# Fitting a helical minibinder to a cyanobacterial nucleotide-binding domain

How can one small protein satisfy a surface that is both oily and charged? Our target, a cyclic nucleotide-binding domain-containing protein from Cyanobacteriota, poses that problem. The site combines strands carrying leucine and phenylalanine, polar loops, and a helical stretch where hydrophobic side chains lie among lysines and arginines. A binder must displace water from this surface while making up for the hydrogen bonds that the water supplied.

The target sequence: MTDLETRLRFLQEVAIFQEIEQNDFLPELAKTLEEVVFPANQTIFTKGDEGQLLYILVSGKVKVHLDDFTLAFLEPGAYFGEMALFESRPRSASATAVEESKCLVLTGEQVYQAIKESPNIALNLIRVLAQRVRKFNRLFGASEELFYLKLKKQT

The starting design, a 94-residue minibinder: GKVDPKKIKDNLEKVLKELLKVTKGENKKKVKYLIKRNKAIFKSVKEAGEMSGEHFDWILSLMEQIHEVLEEEDFPEEVYKYYLDAYKEQRKFL

Predicted structure:
Amino acid sequence: MTDLETRLRFLQEVAIFQEIEQNDFLPELAKTLEEVVFPANQTIFTKGDEGQLLYILVSGKVKVHLDDFTLAFLEPGAYFGEMALFESRPRSASATAVEESKCLVLTGEQVYQAIKESPNIALNLIRVLAQRVRKFNRLFGASEELFYLKLKKQT
Amino acid sequence: GKVDPKKIKDNLEKVLKELLKVTKGENKKKVKYLIKRNKAIFKSVKEAGEMSGEHFDWILSLMEQIHEVLEEEDFPEEVYKYYLDAYKEQRKFL
Repeated sequence: MTDLETRLRFLQEVAIFQEIEQNDFLPELAKTLEEVVFPANQTIFTKGDEGQLLYILVSGKVKVHLDDFTLAFLEPGAYFGEMALFESRPRSASATAVEESKCLVLTGEQVYQAIKESPNIALNLIRVLAQRVRKFNRLFGASEELFYLKLKKQT
Repeated sequence: GKVDPKKIKDNLEKVLKELLKVTKGENKKKVKYLIKRNKAIFKSVKEAGEMSGEHFDWILSLMEQIHEVLEEEDFPEEVYKYYLDAYKEQRKFL
């Protein structure tokens, strides 16, 4: 359905693949990726499943949920399912297509090979983790400042 | 030390219970949602047997939403202590 050049341009916009130098690996990956279409309301994976696949949402909408509680909605360009792969753990949540959704699917071996071909993919993942720590520290600082100001008003 | 998810869960429950008592309108609806969110996240932690990086992110997002309510409301001092104690416990994951 999606031609190779369109798929390649889409992959280049996905955060994990950004800032990768021109080389042959991303075009080769684009050639080998499996494409799967999930009908509306189809569960892609269930909490507790042994998961080794990373998904990239090309079109449609996916909800990430814990039983009947929705945690988030994912839009095209998002990737998901990666933490079970990287942590070697069962899926922590379920993912379900809210509407007809097309995903590109990567195996753990394909992710590993992509990192070997372009270490910048691993650096992009590290940058996401670094942003998480910065956000956590900012929230703590903001919270301490808030509490200080409110305690000062009480005295 | 090793993070104890139950300590995080219990402290955030205390915060949310106090927020539920004092909030009205849209903030009360938000607090009811956050109570459900807290329960769902920590049920997942319990089923997994330990806290993961995904759980950390979900808890961080939850705490950010709680902080937004704390900015808009006045509360007893102990609410802030419960919130900060949850943060300090979560920090052990890092």

All structures and outcomes here come from computation, and none has been measured by experiment. Each trial makes one or more replacements in the incumbent, the best design so far, and is judged against it.

## The strand face and the far end of the target's helix

Q: If we swap in the I41K variant, is the binder predicted to hold onto the target any differently?

A: Yes, it is predicted to lose much of its hold. In the starting design, Ile41 on the binder's second helix rests against the target's Leu71. The lysine variant yields no reliable bound structure, so its contacts cannot be read. A reasonable inference is that a charged side chain is costly to bury beside a leucine. The starting design remains the incumbent.

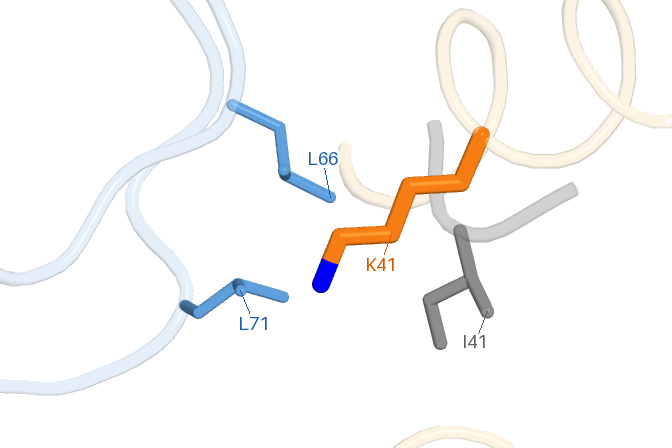
I41K near target Leu66 and Leu71, with the variant laid onto the earlier design's pose, the old side chain gray, the new one orange and target residues blue. Only one of the repeated predictions is pictured each time, with dashes for its possible hydrogen bonds; the discussion ignores those that don't recur across predictions.

Q: True or false: E77K would boost the binder's predicted affinity for the target.

A: False; computed affinity stays about level. Position 77, on the binder's fourth helix, touches the target's Leu151 as either glutamate or lysine, although the binder's Leu84 slips away from target Phe147. Reversing the charge matters little, perhaps because both side chains offer the leucine a short run of methylene groups. The replacement is not kept.

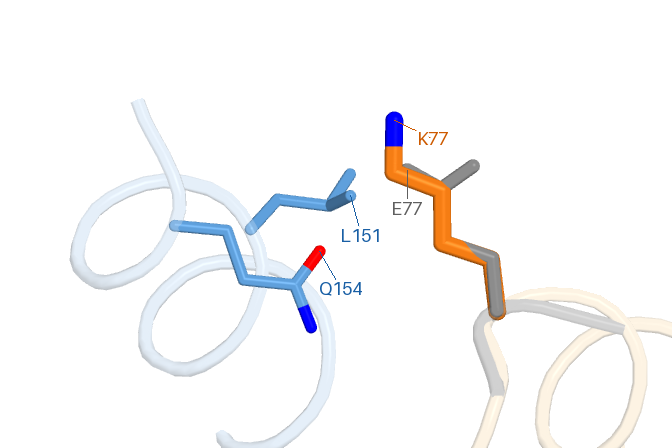
E77K with target Leu151 and Gln154.

## The central loops and the neighbouring strands

Q: What's the likely effect of E54L+R91V?

A: A large predicted loss in binding. In the incumbent, Glu54 on the binder's third helix lies against target Met83 and hydrogen-bonds to target Ser92, while Arg91 on the fourth helix leans on target Phe136. Leucine cannot make that hydrogen bond, and valine has much less reach than arginine. With no dependable model of the new complex, and two replacements at once, we cannot assign the blame. Both are discarded.

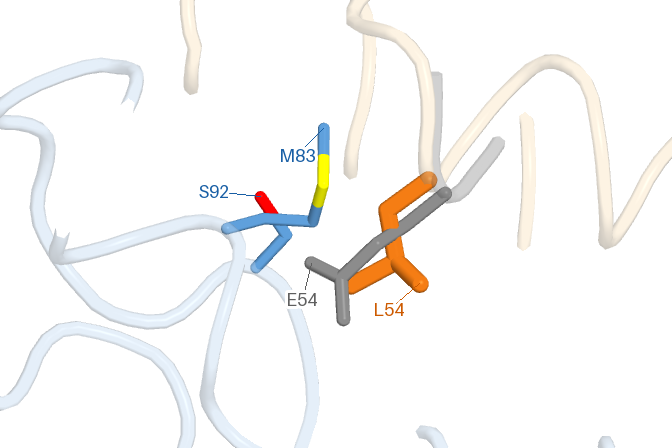
E54L with target Met83 and Ser92.

Q: Is modelled binding impaired by K36D?

A: No, it is predicted to be preserved. Lys36 on the binder's second helix touches the target's Phe69, and aspartate does too. Farther off, target Lys150 trades a salt bridge with binder Asp74 for a backbone hydrogen bond with binder Glu71. Position 36 has no charged partner on the target, which may explain its indifference. The incumbent stands.

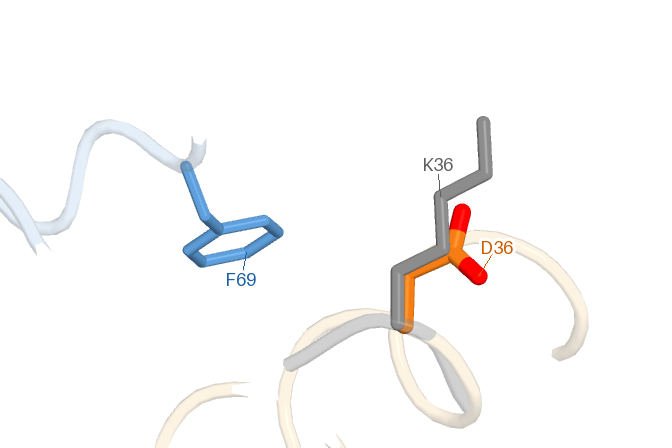
K36D with target Phe69.

Q: Would you expect R37Q+L60F to loosen this binder's hold on the target?

A: Yes, the predicted hold loosens. Glutamine at binder position 37 keeps arginine's contact with target Phe69. On the third helix, Phe60 keeps leucine's contacts with target Lys135 and Phe136 and also reaches Leu139. New contacts appear elsewhere too, so the contacts do not account for the decline, and touching more of the target evidently need not help. Neither replacement goes forward.

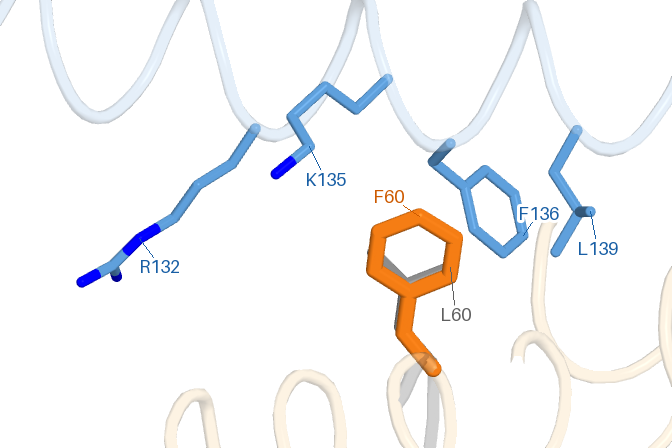
L60F with target Arg132, Lys135, Phe136 and Leu139.

Q: With R37N+A40F swapped in, does the modelled binder hold on any differently?

A: Yes, its predicted grip is weaker. Both positions are on the binder's second helix, and Asn37 still meets target Phe69. Ala40 sits against target Leu66 and Phe69, whereas the much larger phenylalanine extends to Asp67 as well. Binder Tyr33 gains a hydrogen bond to the backbone of target Thr70. The new ring may crowd the surface, or losing Arg37 may be the cost, as it may be in the previous trial. Neither idea is tested alone, and the incumbent stays.

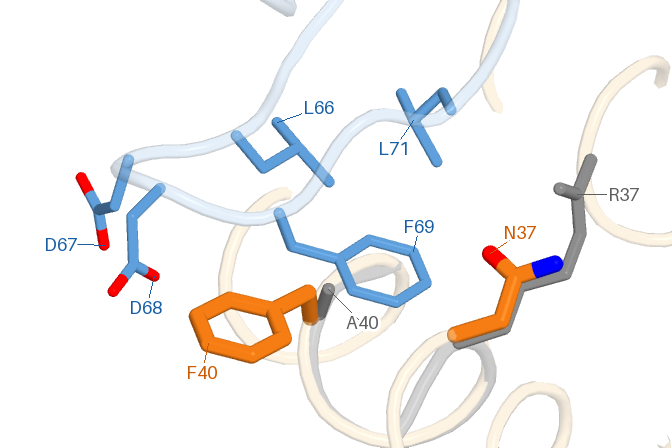
R37N+A40F with target Leu66, Asp67, Asp68, Phe69 and Leu71.

## The long helix and the region around Ser92

Q: True or false: Y87F would raise the binder's computed affinity.

A: True, predicted affinity goes up. Tyr87 on the binder's fourth helix lies against the target's Phe136 and Phe140. Without the hydroxyl, the ring keeps those partners and also meets Leu139 and Ser143. Nearby, the binder's Lys88 and Arg91 settle onto target Phe140, and its Lys81 onto Phe147. The gain comes despite lost hydrogen bonds from binder His67 to target Ser143 and from binder Glu73 to target Lys150. Presumably a purely nonpolar ring nestles more easily into this hydrophobic patch. The Y87F design becomes the incumbent.

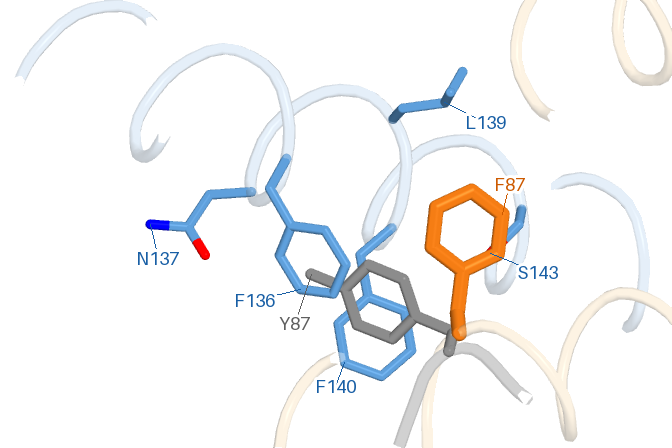
Y87F with target Phe136, Asn137, Leu139, Phe140 and Ser143.

Q: What effect is S44L likely to have?

A: Binding is predicted to fall sharply. Ser44, on the binder's second helix, touches target Leu66 and hydrogen-bonds to the backbone of target Ser92. Leucine still touches Leu66 and reaches target Lys47, but forfeits the hydrogen bond. The binder's Trp58 also loses contact with target Leu66 and Ser92, and its Glu50 no longer lies along target Arg89. This suggests that extra bulk pries apart a snug junction. Serine stays.

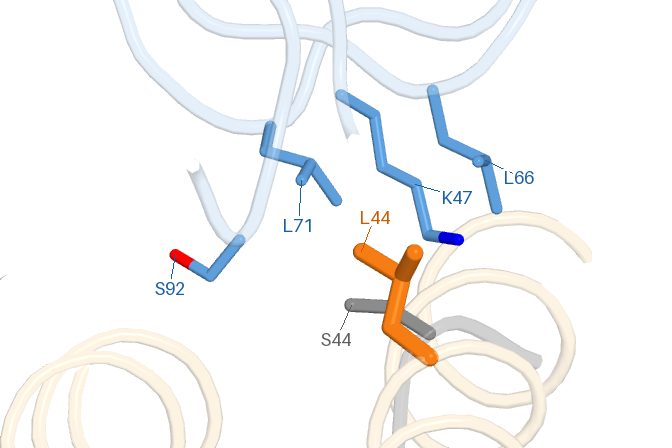
S44L with target Lys47, Leu66, Leu71 and Ser92.

Q: Does E54L+F56Y impair predicted binding?

A: Yes, computed binding is badly impaired. On the binder's third helix, Leu54 keeps the contact with target Met83 but loses glutamate's hydrogen bond to Ser92. Tyr56 touches target Arg132 and Phe136 just as phenylalanine does. The hydrogen bonds lost with Y87F return, without rescuing the design. Both trials containing E54L fare poorly, which casts suspicion on the missing carboxylate, though each includes a second replacement. The incumbent is unchanged.

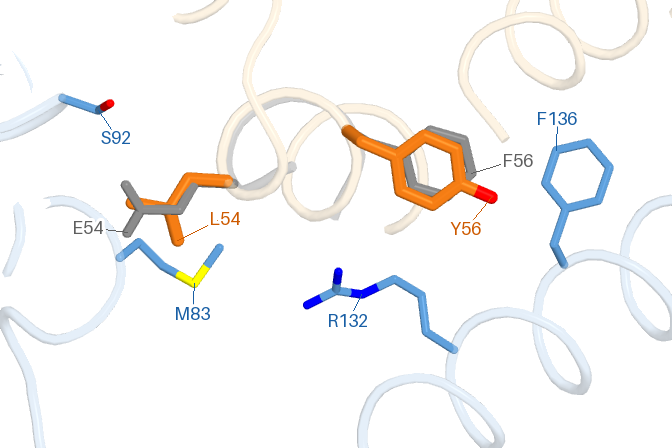
E54L+F56Y with target Met83, Ser92, Arg132 and Phe136.

Q: Would you expect W58F+E77I to slacken the binder's hold?

A: No, it is predicted to tighten it. Trp58 on the binder's third helix covers target Leu66, Leu71, Ser92 and Ala93. The smaller phenylalanine gives up Leu66, which binder Ile41 now touches, and the binder's Ser52 and Glu54 make new hydrogen bonds to target Ser92. At position 77, where glutamate meets only target Leu151, isoleucine also meets Phe147, Lys150 and Gln154. A smaller ring may let the polar groups draw closer, and isoleucine may better suit its largely hydrophobic surroundings, but the credit cannot be divided. Both replacements join Y87F in the new incumbent.

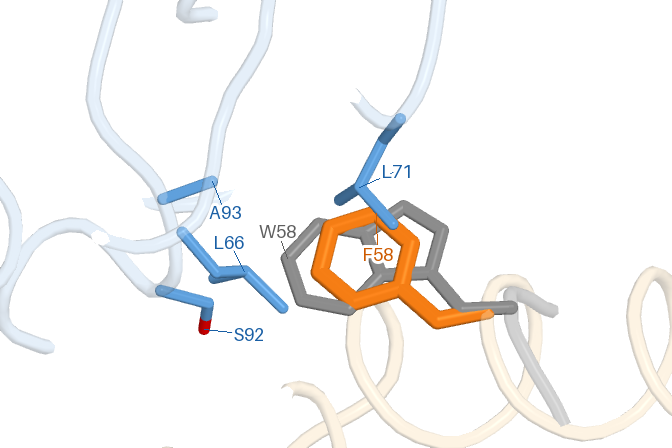
W58F with target Leu66, Leu71, Ser92 and Ala93.

## The rim at Asp67 and the surface around Phe147

Q: If we bring in K43E, is the binder expected to grip the target any differently?

A: Yes, it loses hold in the prediction. Lys43 on the binder's second helix forms a salt bridge with the target's Asp67. Glutamate puts a negative charge beside that aspartate, plausibly turning attraction into repulsion. Unlike position 36, this position has a charged partner, and lysine is retained.

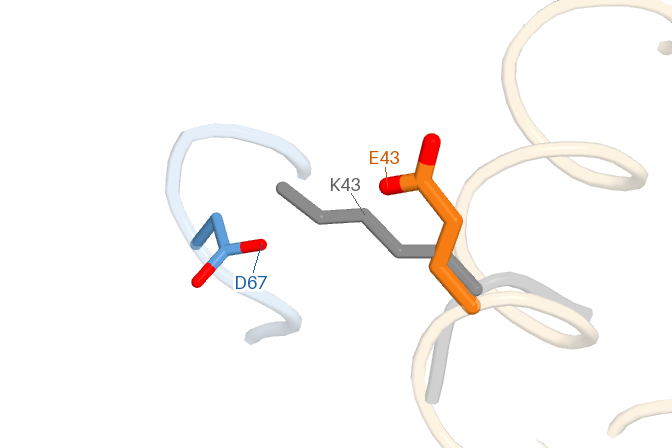
K43E with target Asp67.

Q: True or false: L84Q would increase predicted affinity.

A: False; modelled affinity hardly moves. Leu84 on the binder's fourth helix touches target Phe140, Ser143, Glu144 and Phe147, while glutamine keeps only Glu144. Binder Lys81 also leaves Phe147. New contacts, from binder His67 to target Leu146 and a salt bridge from binder Asp74 to target Lys153, might compensate, but the tolerance is not clearly explained. Leucine stays.

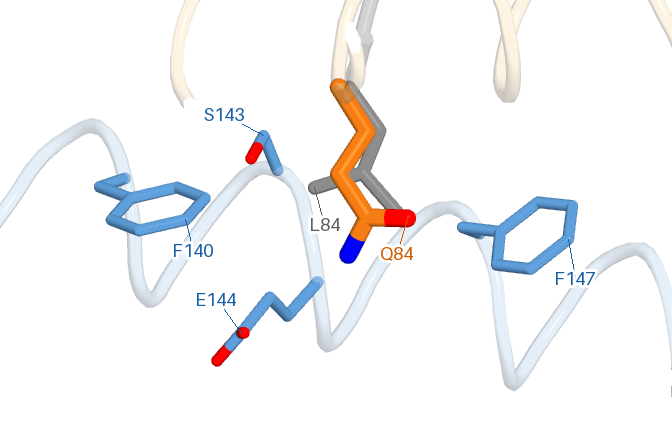
L84Q with target Phe140, Ser143, Glu144 and Phe147.

Q: What is K81Q likely to do?

A: Probably no real change in predicted binding. One helical turn from binder position 84, lysine and glutamine both lean on the target's Phe147, and nothing else shifts. The positive charge seems dispensable for this contact. The incumbent keeps its place.

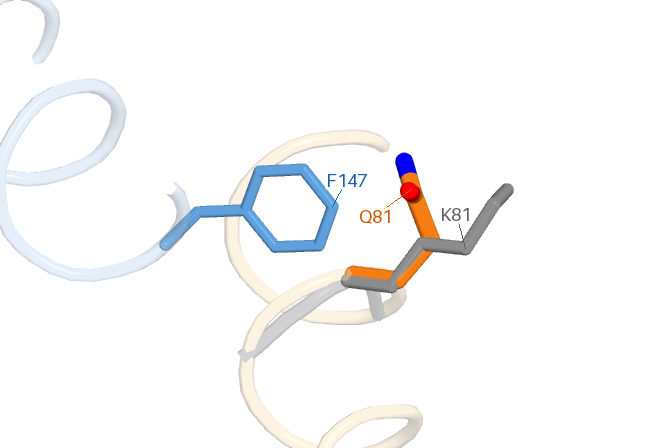
K81Q with target Phe147.

## The start of the binder's third helix

Q: Is computed binding impaired by M51Y+F56V?

A: Yes, severely, according to the prediction. Met51, in the binder loop before the third helix, makes a backbone hydrogen bond to target Arg89, a residue that Tyr51 only grazes. Val56 keeps phenylalanine's contact with target Arg132 but falls short of Phe136, which binder Gln90 also leaves. A displaced loop, lost aromatic packing, or both could be responsible. Neither replacement is adopted.

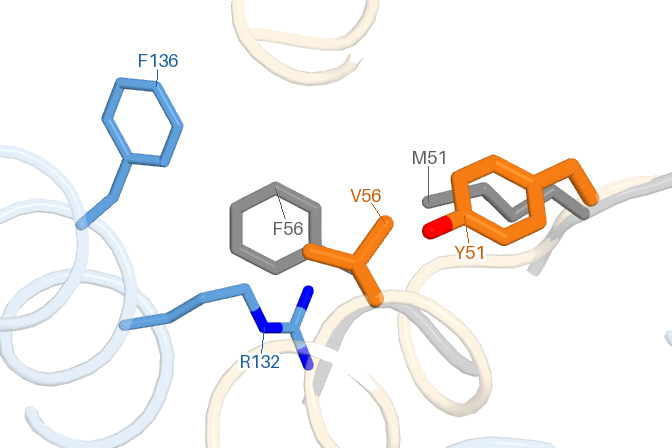
M51Y+F56V with target Arg132 and Phe136.

Q: Would you expect F58S to weaken the binder's grip?

A: Yes, the modelled grip loosens greatly. The binder's Phe58 spans target Leu71, Ser92 and Ala93, whereas serine touches only Leu71. Binder Arg37 also parts from target Phe69, and the salt bridge from binder Lys43 to target Asp67 breaks. Since both tryptophan and phenylalanine serve here, the likely need is for a large hydrophobic group, without which a hollow remains. The incumbent survives.

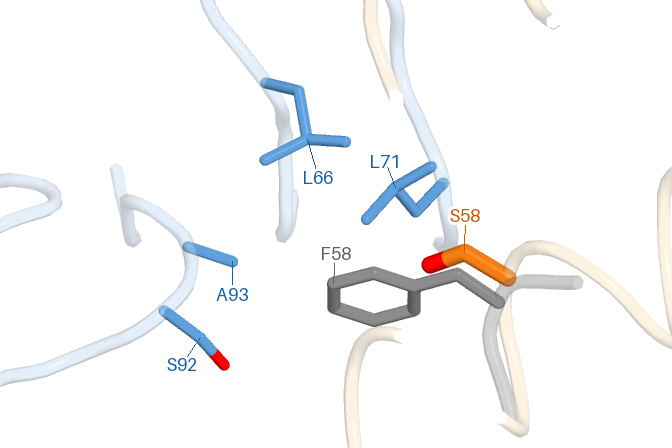
F58S with target Leu66, Leu71, Ser92 and Ala93.

## What this target wants from a binder

The best design carries W58F+E77I+Y87F. It has a confidently modelled interface and is predicted to bind far better than the starting design.

Its sequence: GKVDPKKIKDNLEKVLKELLKVTKGENKKKVKYLIKRNKAIFKSVKEAGEMSGEHFDFILSLMEQIHEVLEEEDFPIEVYKYYLDAFKEQRKFL

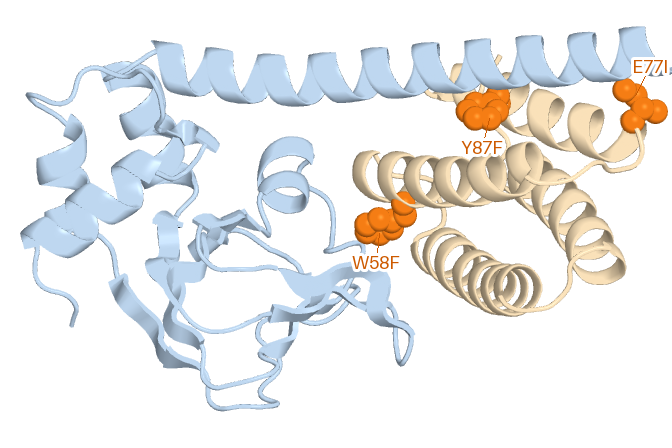
The whole final complex, with the target pale blue, the binder pale orange and the side chains that differ from the start as orange spheres.

Against the target's strands, the predictions favor hydrophobic Ile41 and an aromatic ring at binder position 58. Along the target's long helix, they favor phenylalanine over tyrosine at binder position 87, beside target Phe136 and Phe140. Phe58 and Ile77 are favored as a pair.

They also favor particular polar partners: a small hydrogen-bonding Ser44 near target Ser92, and a positive Lys43 opposite target Asp67. The binder's Arg37, Ala40, Met51, Glu54, Phe56, Leu60 and Arg91 seem worth keeping, though that evidence comes only from paired replacements. Binder positions 36, 81 and 84 tolerate the polar alternatives tried.

What the predictions disfavor in the binder is a charge at 41, bulk at 44, an acid at 43 and a small polar side chain at 58.